# Editing a minibinder against a bacterial ArsR-type protein

The target is a bacterial HTH arsR-type domain-containing protein: MNIECKIHFHYSGNIEITIMRTNMELNFAASVLKELGHVTRLGIYKRLIKAGPQGMAVGDLQKQLEIPASTLSHHLSSLISVSLVRQERQGRTLYCHARYENLEALITFLTEECCSGTDDCLTMPQKTEK

The starting design is an 80-residue minibinder: PSPREKLTRVRREYGSGSSGKSIEEILEELDEIEEESESEMLKIAIRVFKRYVRKNGKRNPRRVYEVMSPILSFLMSLQQ

Backbone model:
């Protein structure tokens, strides 16, 4: 398994070190897929991505989804368990934020399974493209 | 042009093999596009594309269309 260390320099001259995992374990990849592979949880995740860095208050998320609070809480716990979502309290309000590290790791895991450097990985006819 | 349009151009140039650019030049151009992008989903797509380029070099560049098109479509659909 390979771990890739990436050093980022911000425009302001600050140095930020990001350690980026290049290989996700199969069991954890399955866990991320399992938790994301539910229509309600995928809907939650898409809304949090659209909300951007500010995230969404849990109450606003519940209102948009029109589901019981306990149901939303269970779905959020599932997304948090695989670090696709994090929560942050600001005063009396609990905010949810999308996290992207494990989404990127999952996609990297899946694309590293592609046949690279061979023409014969998939024996498929070539399609006409426009 | 937008970062998404620039990514489309670089993907087309790499996939067709027509640009004449070295792998290093392609990766540098992708780094620039990534930095100017304001979309986290587009940044992920660019990083996945850079990994494909590093792994495959100039071998089978056309297969990039089959691999990257569904990934880009999926990631961009998460932002809608």
């Amino acid at each position: 398994m390979n771990i890739e260390c990436k050093i980022h320099f911000h425009y302001s001259g600050n140095i930020e070190i990001t350690i980026m995992r290049t290989n996700m374990e199969l069991n954890f990849a399955a866990s991320v897929l399992k938790e994301l592979g539910h229509v309600t949880r995928l809907g939650i995740y898409k809304r949090l991505i659209k909300a951007g860095p500010q995230g969404m208050a849990v109450g606003d998320l519940q209102k948009q989804l029109e589901i019981p609070a306990s149901t939303l809480s269970h779905h959020l716990s599932s997304l948090i368990s695989v670090s696709l979502v994090r929560q942050e309290r600001q005063g009396r309000t609990l905010y949810c934020h999308a996290r992207y590290e494990n989404l990127e790791a999952l996609i990297t895991f899946l694309t590293e399974e592609c046949c690279s450097g061979t023409d014969d990985c998939l024996t498929m006819p070539q399609k006409t493209e426009k | 042009p937008s970062p998404r349009e620039k990514l489309t151009r670089v993907r087309r140039e790499y996939g067709s093999g027509s640009s004449g650019k070295s792998i290093e030049e392609i990766l540098e151009e992708l780094d620039e596009i990534e930095e100017e992008s304001e979309s986290e989903m587009l940044k992920i797509a660019i990083r996945v594309f850079k990994r494909y380029v590093r792994k495959n070099g100039k071998r089978n560049p056309r297969r990039v269309y089959e691999v990257m098109s569904p990934i880009l479509s999926f990631l961009m659909s998460l932002q809608q």

The site has a hydrophobic center, formed by target I49, Y100, L103 and I107, and a polar rim that includes K46, E104, T108, T111 and E112. The binder covers it with helices 3 and 4.

Nothing here is measured: both structures and outcomes are computed predictions. Each variant edits the binder and is compared with the baseline, the best design so far.

## 1. M41F/V48Q

Q: What does M41F/V48Q do in helix 3?

A: Predicted affinity falls sharply. In the baseline, binder M41 nestles among target I49, Y100 and L103, while binder V48 meets target I107. The variant has no reliable placement. A rigid ring or a polar amide may suit this patch poorly.

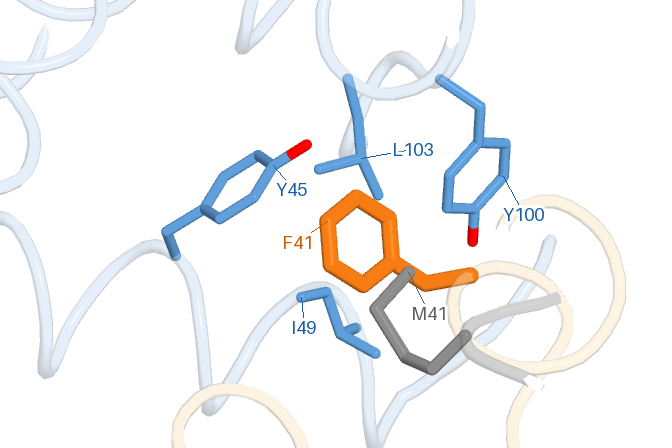
M41F, with the old side chain gray, the new one orange, and target Y45, I49, Y100 and L103 blue. Only one of the repeated predictions is pictured each time, with dashes for its possible hydrogen bonds; the description keeps to bonds found in a majority of the models.

## 2. R59E/Q79D

Q: How does adding two acids, R59E/Q79D, play out?

A: The variant is expected to be a weaker binder. Binder loop residue R59 has no steady contact, and Q79 in helix 4 only grazes target I49 and K50. The new pose is uncertain, and these contacts explain little.

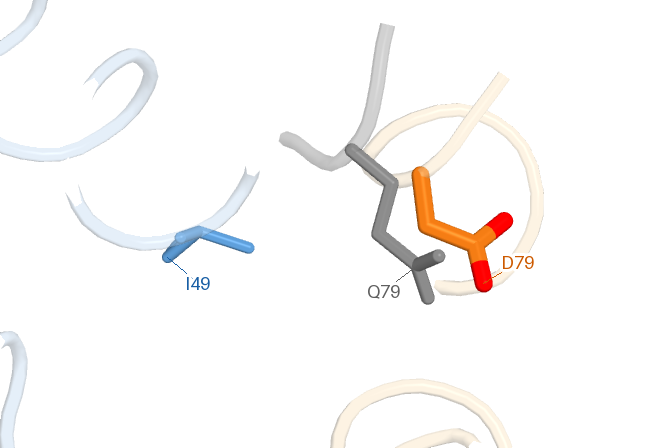
Q79D overlaid on the baseline pose, near target I49.

## 3. M41W/R47Y

Q: What if helix 3 gains two aromatics, M41W/R47Y?

A: A much weaker binder is expected, with no dependable pose. Tyrosine cannot replace binder R47's salt bridge to target E104, and tryptophan may fit methionine's niche badly. Either could be responsible.

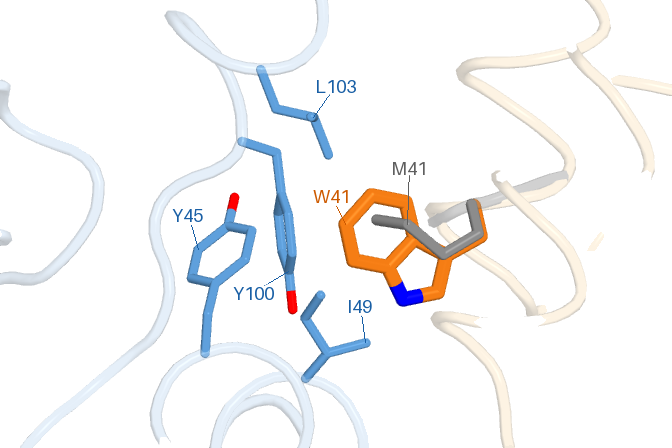
M41W overlaid on the baseline pose, with target Y45, I49, Y100 and L103.

## 4. E40Y/R62N

Q: What follows from E40Y/R62N, in helices 3 and 4?

A: Predicted affinity falls. Binder residue 40 rests against target Y100 before and after, while binder residue 62 has no steady contact in either form. The pose shifts, but the cause of the loss is unclear.

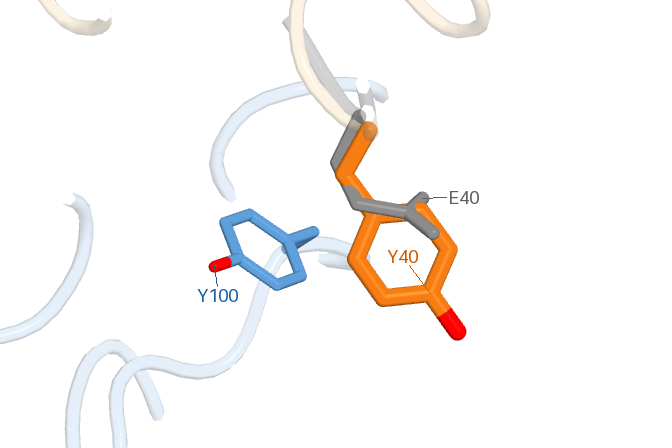
E40Y beside target Y100.

## 5. I44E/R51K

Q: How does helix 3 respond to I44E/R51K?

A: Predicted affinity falls steeply. Binder I44 lies against target Y100 and E104, so glutamate there may be repelled by the target's acid. Binder R51 touches target T108 and pairs with E112, which the shorter lysine might reach less easily. No trustworthy pose remains to check either idea.

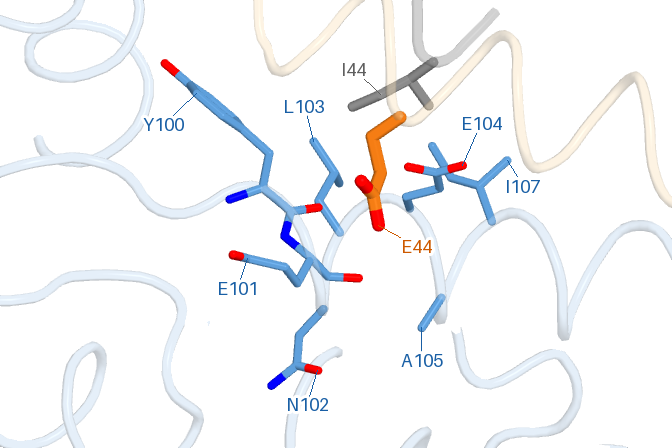
I44E overlaid on the baseline pose, near target Y100, E104 and I107.

## 6. E35K/Y65N

Q: What comes of E35K/Y65N, in helices 2 and 4?

A: This variant is expected to be a much stronger binder, and it becomes the baseline. Neither position contacts the target steadily, before or after. An indirect effect on the binder's fold or charge is possible, but the credit cannot be divided.

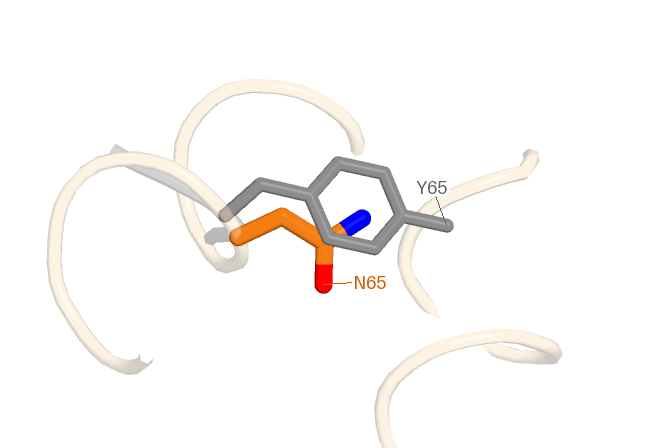
Y65N, with the old binder overlaid on the new pose and no target residue close enough to draw.

## 7. L78W/Q80D

Q: What does L78W/Q80D do near the binder's C-terminus?

A: Predicted affinity falls a long way. Binder L78 contacts target K46, I49 and L103. In a shifted pose, tryptophan gains target L42 and Y45 but loses L103, suggesting that its bulk changes how helix 4 sits. Binder residue 80 just brushes target K50 either way.

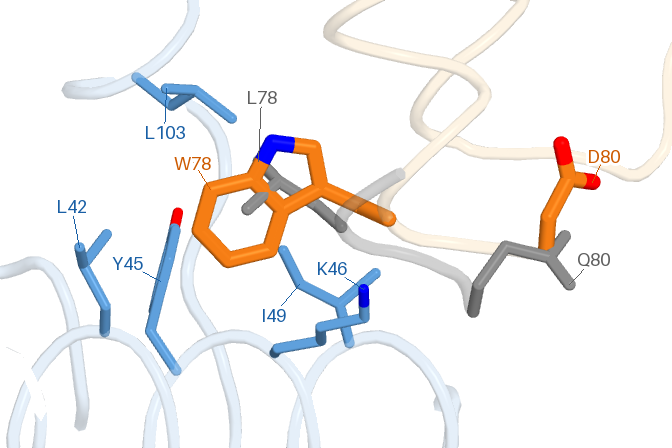
L78W/Q80D with target L42, Y45, K46, I49 and L103.

## 8. I71P/L78I

Q: How does I71P/L78I fare in helix 4?

A: A weaker binder is expected. The pose moves, and binder I78 keeps only target I49. Proline retains the contact with target I107 and adds T111, while binder Y52 reaches target E113. Proline's tendency to distort helices, or the loss of leucine's fit, may outweigh those additions.

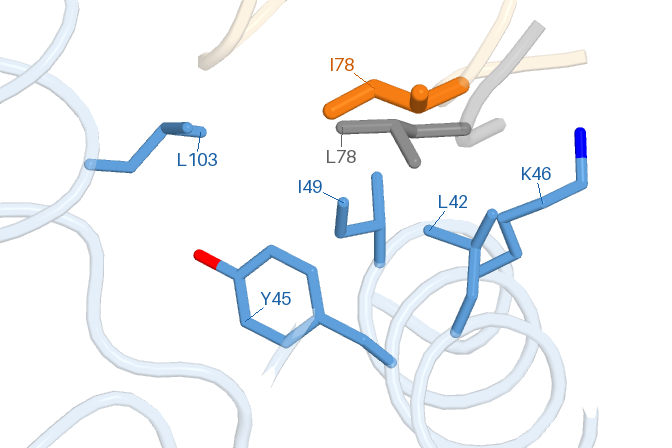
L78I with target L42, Y45, K46, I49 and L103.

## 9. N60R/L78Y

Q: What happens with N60R/L78Y?

A: Predicted affinity falls heavily, and the binder's placement becomes uncertain. Its loop residue N60 has no steady contact to lose, so the likelier cause is tyrosine fitting poorly where leucine meets target K46, I49 and L103.

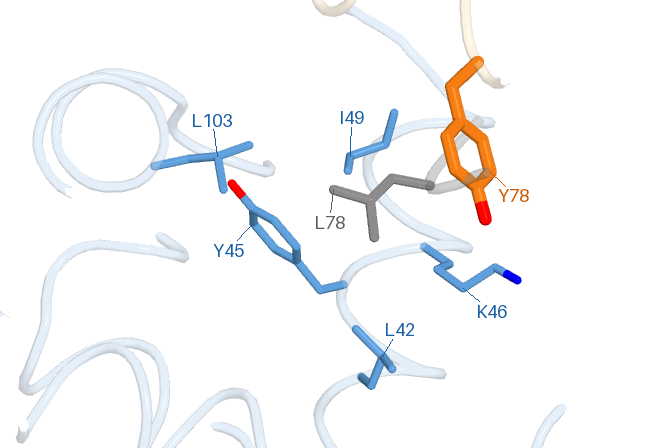
L78Y overlaid on the baseline pose, near target K46, I49 and L103.

## 10. M41L/L78R

Q: Where does M41L/L78R leave the design?

A: It is expected to be a far weaker binder, with no settled pose. Both original residues touch target I49 and L103. Arginine brings charge to that greasy surface, close to the positive target K46, so the milder M41L may not be at fault.

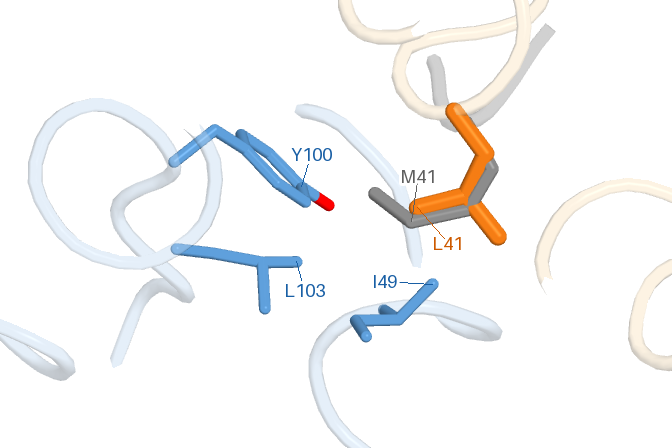
M41L with target I49, Y100 and L103.

## 11. Y52W/Q79F

Q: What is the effect of Y52W/Q79F, in helices 3 and 4?

A: There is a large fall in predicted affinity. Binder Y52 has no steady contact, and binder Q79 only skims target I49 and K50. The larger side chains might crowd the interface, but without a reliable pose that is a guess.

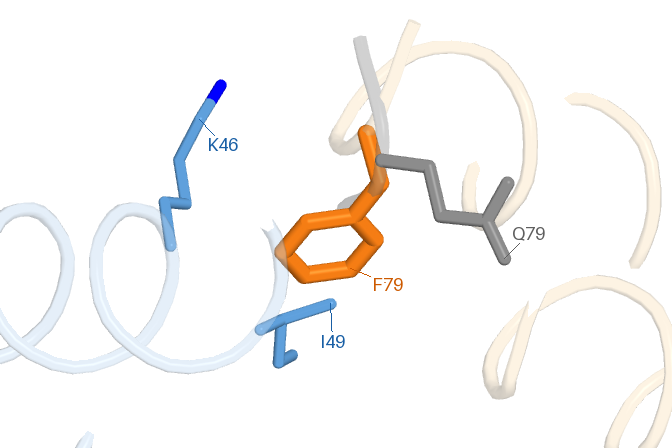
Q79F near target K46 and I49.

## 12. E40P/N56V

Q: What about E40P/N56V, at opposite ends of helix 3?

A: The variant is expected to be a much weaker binder and cannot be placed reliably. Binder E40 leans on target Y100, whereas binder N56 has no steady partner. Proline and branched valine both restrict the backbone, which may disturb the helix ends.

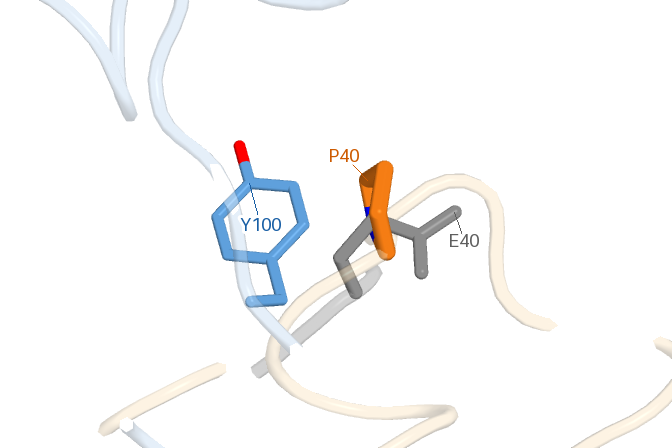
E40P overlaid on the baseline pose, beside target Y100.

## 13. E24N/Y52R

Q: How does E24N/Y52R, in helices 2 and 3, turn out?

A: Predicted affinity rises, making this the new baseline. Where tyrosine has no steady contact, binder R52 hydrogen bonds to the backbone of target T111 and E112. Arginine's long reach and hydrogen bond donors suit exposed carbonyls at a helix end.

As the pose shifts, binder N56 and N60 hydrogen bond to the backbone of target C115, binder R63 settles against that residue, and binder V67 leaves target T111. Binder residue 24 has no steady contact either way, so Y52R is the likelier contributor, though it is not tested alone.

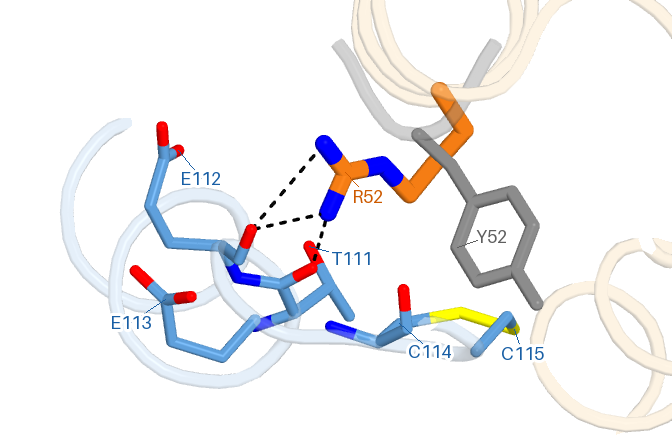
Y52R with target T111, E112, E113, C114 and C115.

## 14. M41R/N56D

Q: What do the added charges of M41R/N56D do?

A: Predicted affinity falls sharply, leaving no clear pose. Arginine probably suits the hydrophobic niche of target I49, Y100 and L103 poorly. Aspartate also lacks the amide donor that binder N56 may use to bond with target C115.

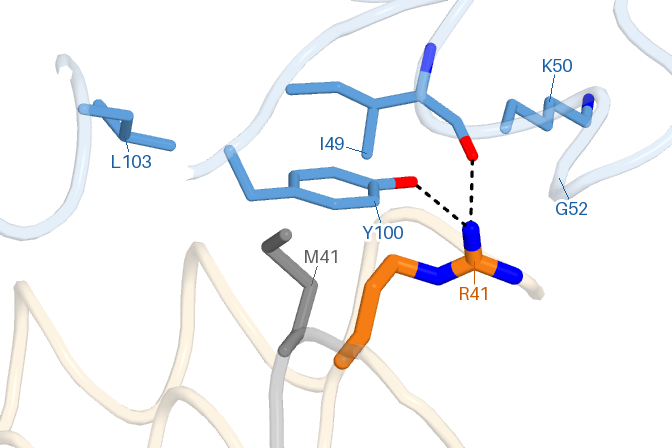
M41R near target I49, K50, Y100 and L103.

## 15. R62V/F74I

Q: How does helix 4 take R62V/F74I?

A: A far weaker binder is expected. Binder residue 62 still has no steady contact, and binder F74's faint touch on target L103 disappears. Elsewhere, binder R51 loses its salt bridge to target E112, and binder L75 loses target L103. The edited residues may therefore support the interface indirectly.

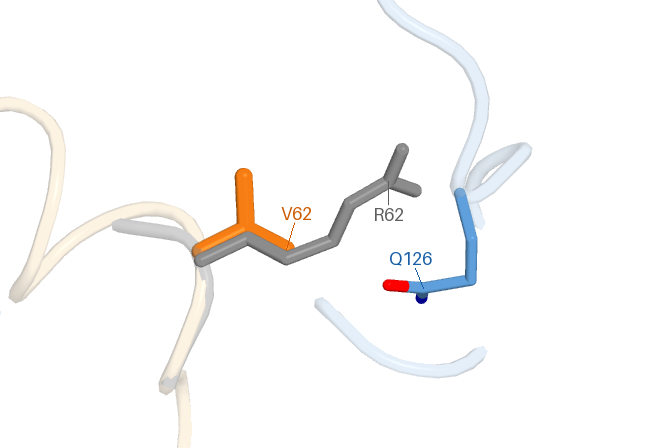
R62V near target Q126, with the old binder overlaid on the new pose.

## 16. L78K/Q79M

Q: What does L78K/Q79M do to the end of helix 4?

A: Predicted affinity falls greatly, and the pose is unresolved. Binder Q79 makes only glancing contact, so suspicion rests on lysine, which replaces leucine's hydrophobic fit against target I49 and L103 with a positive charge near target K46.

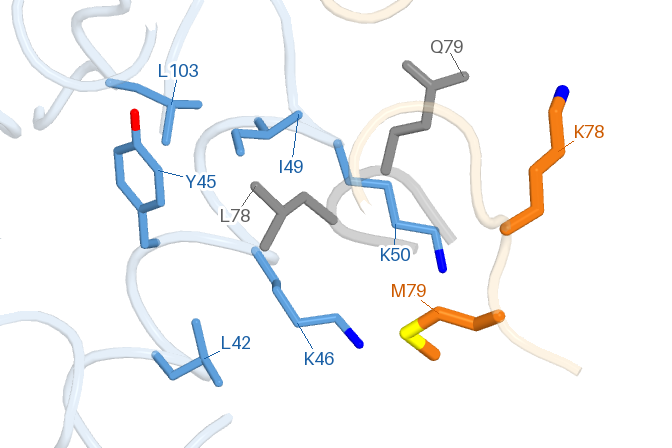
L78K/Q79M overlaid on the baseline pose, near target K46, I49, K50 and L103.

## What this target wants

The best design carries E35K/Y65N and E24N/Y52R, and is expected to be a much stronger binder than the start: PSPREKLTRVRREYGSGSSGKSINEILEELDEIEKESESEMLKIAIRVFKRRVRKNGKRNPRRVNEVMSPILSFLMSLQQ

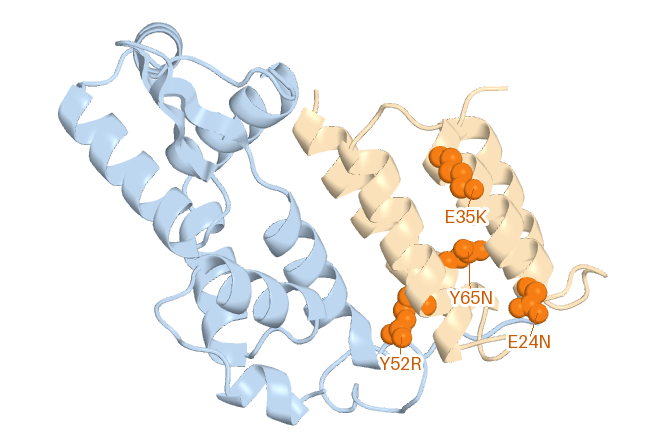
The final complex, with the target pale blue, the binder pale orange and the changed side chains as orange spheres.

The predictions favor nonaromatic hydrophobic side chains at the center. Binder M41 and L78 share target I49 and L103, binder I44 meets target Y100, and binder V48, I71 and L75 cover target I107.

At the rim, they favor positive charges and hydrogen bond donors. Binder R47 pairs with target E104, and binder R51 and K55 with target E112. Binder R52, N56 and N60 bond to the target backbone at T111, E112 and C115. Binder K35 and N65 are worth keeping together despite having no steady contacts.

Because the edits come in pairs, single-position lessons remain inferences. Still, every variant that changes binder M41 or L78 lowers predicted affinity. The predictions favor keeping rings and charges out of those two positions, polar side chains off the hydrophobic center, and proline out of the contacting helices.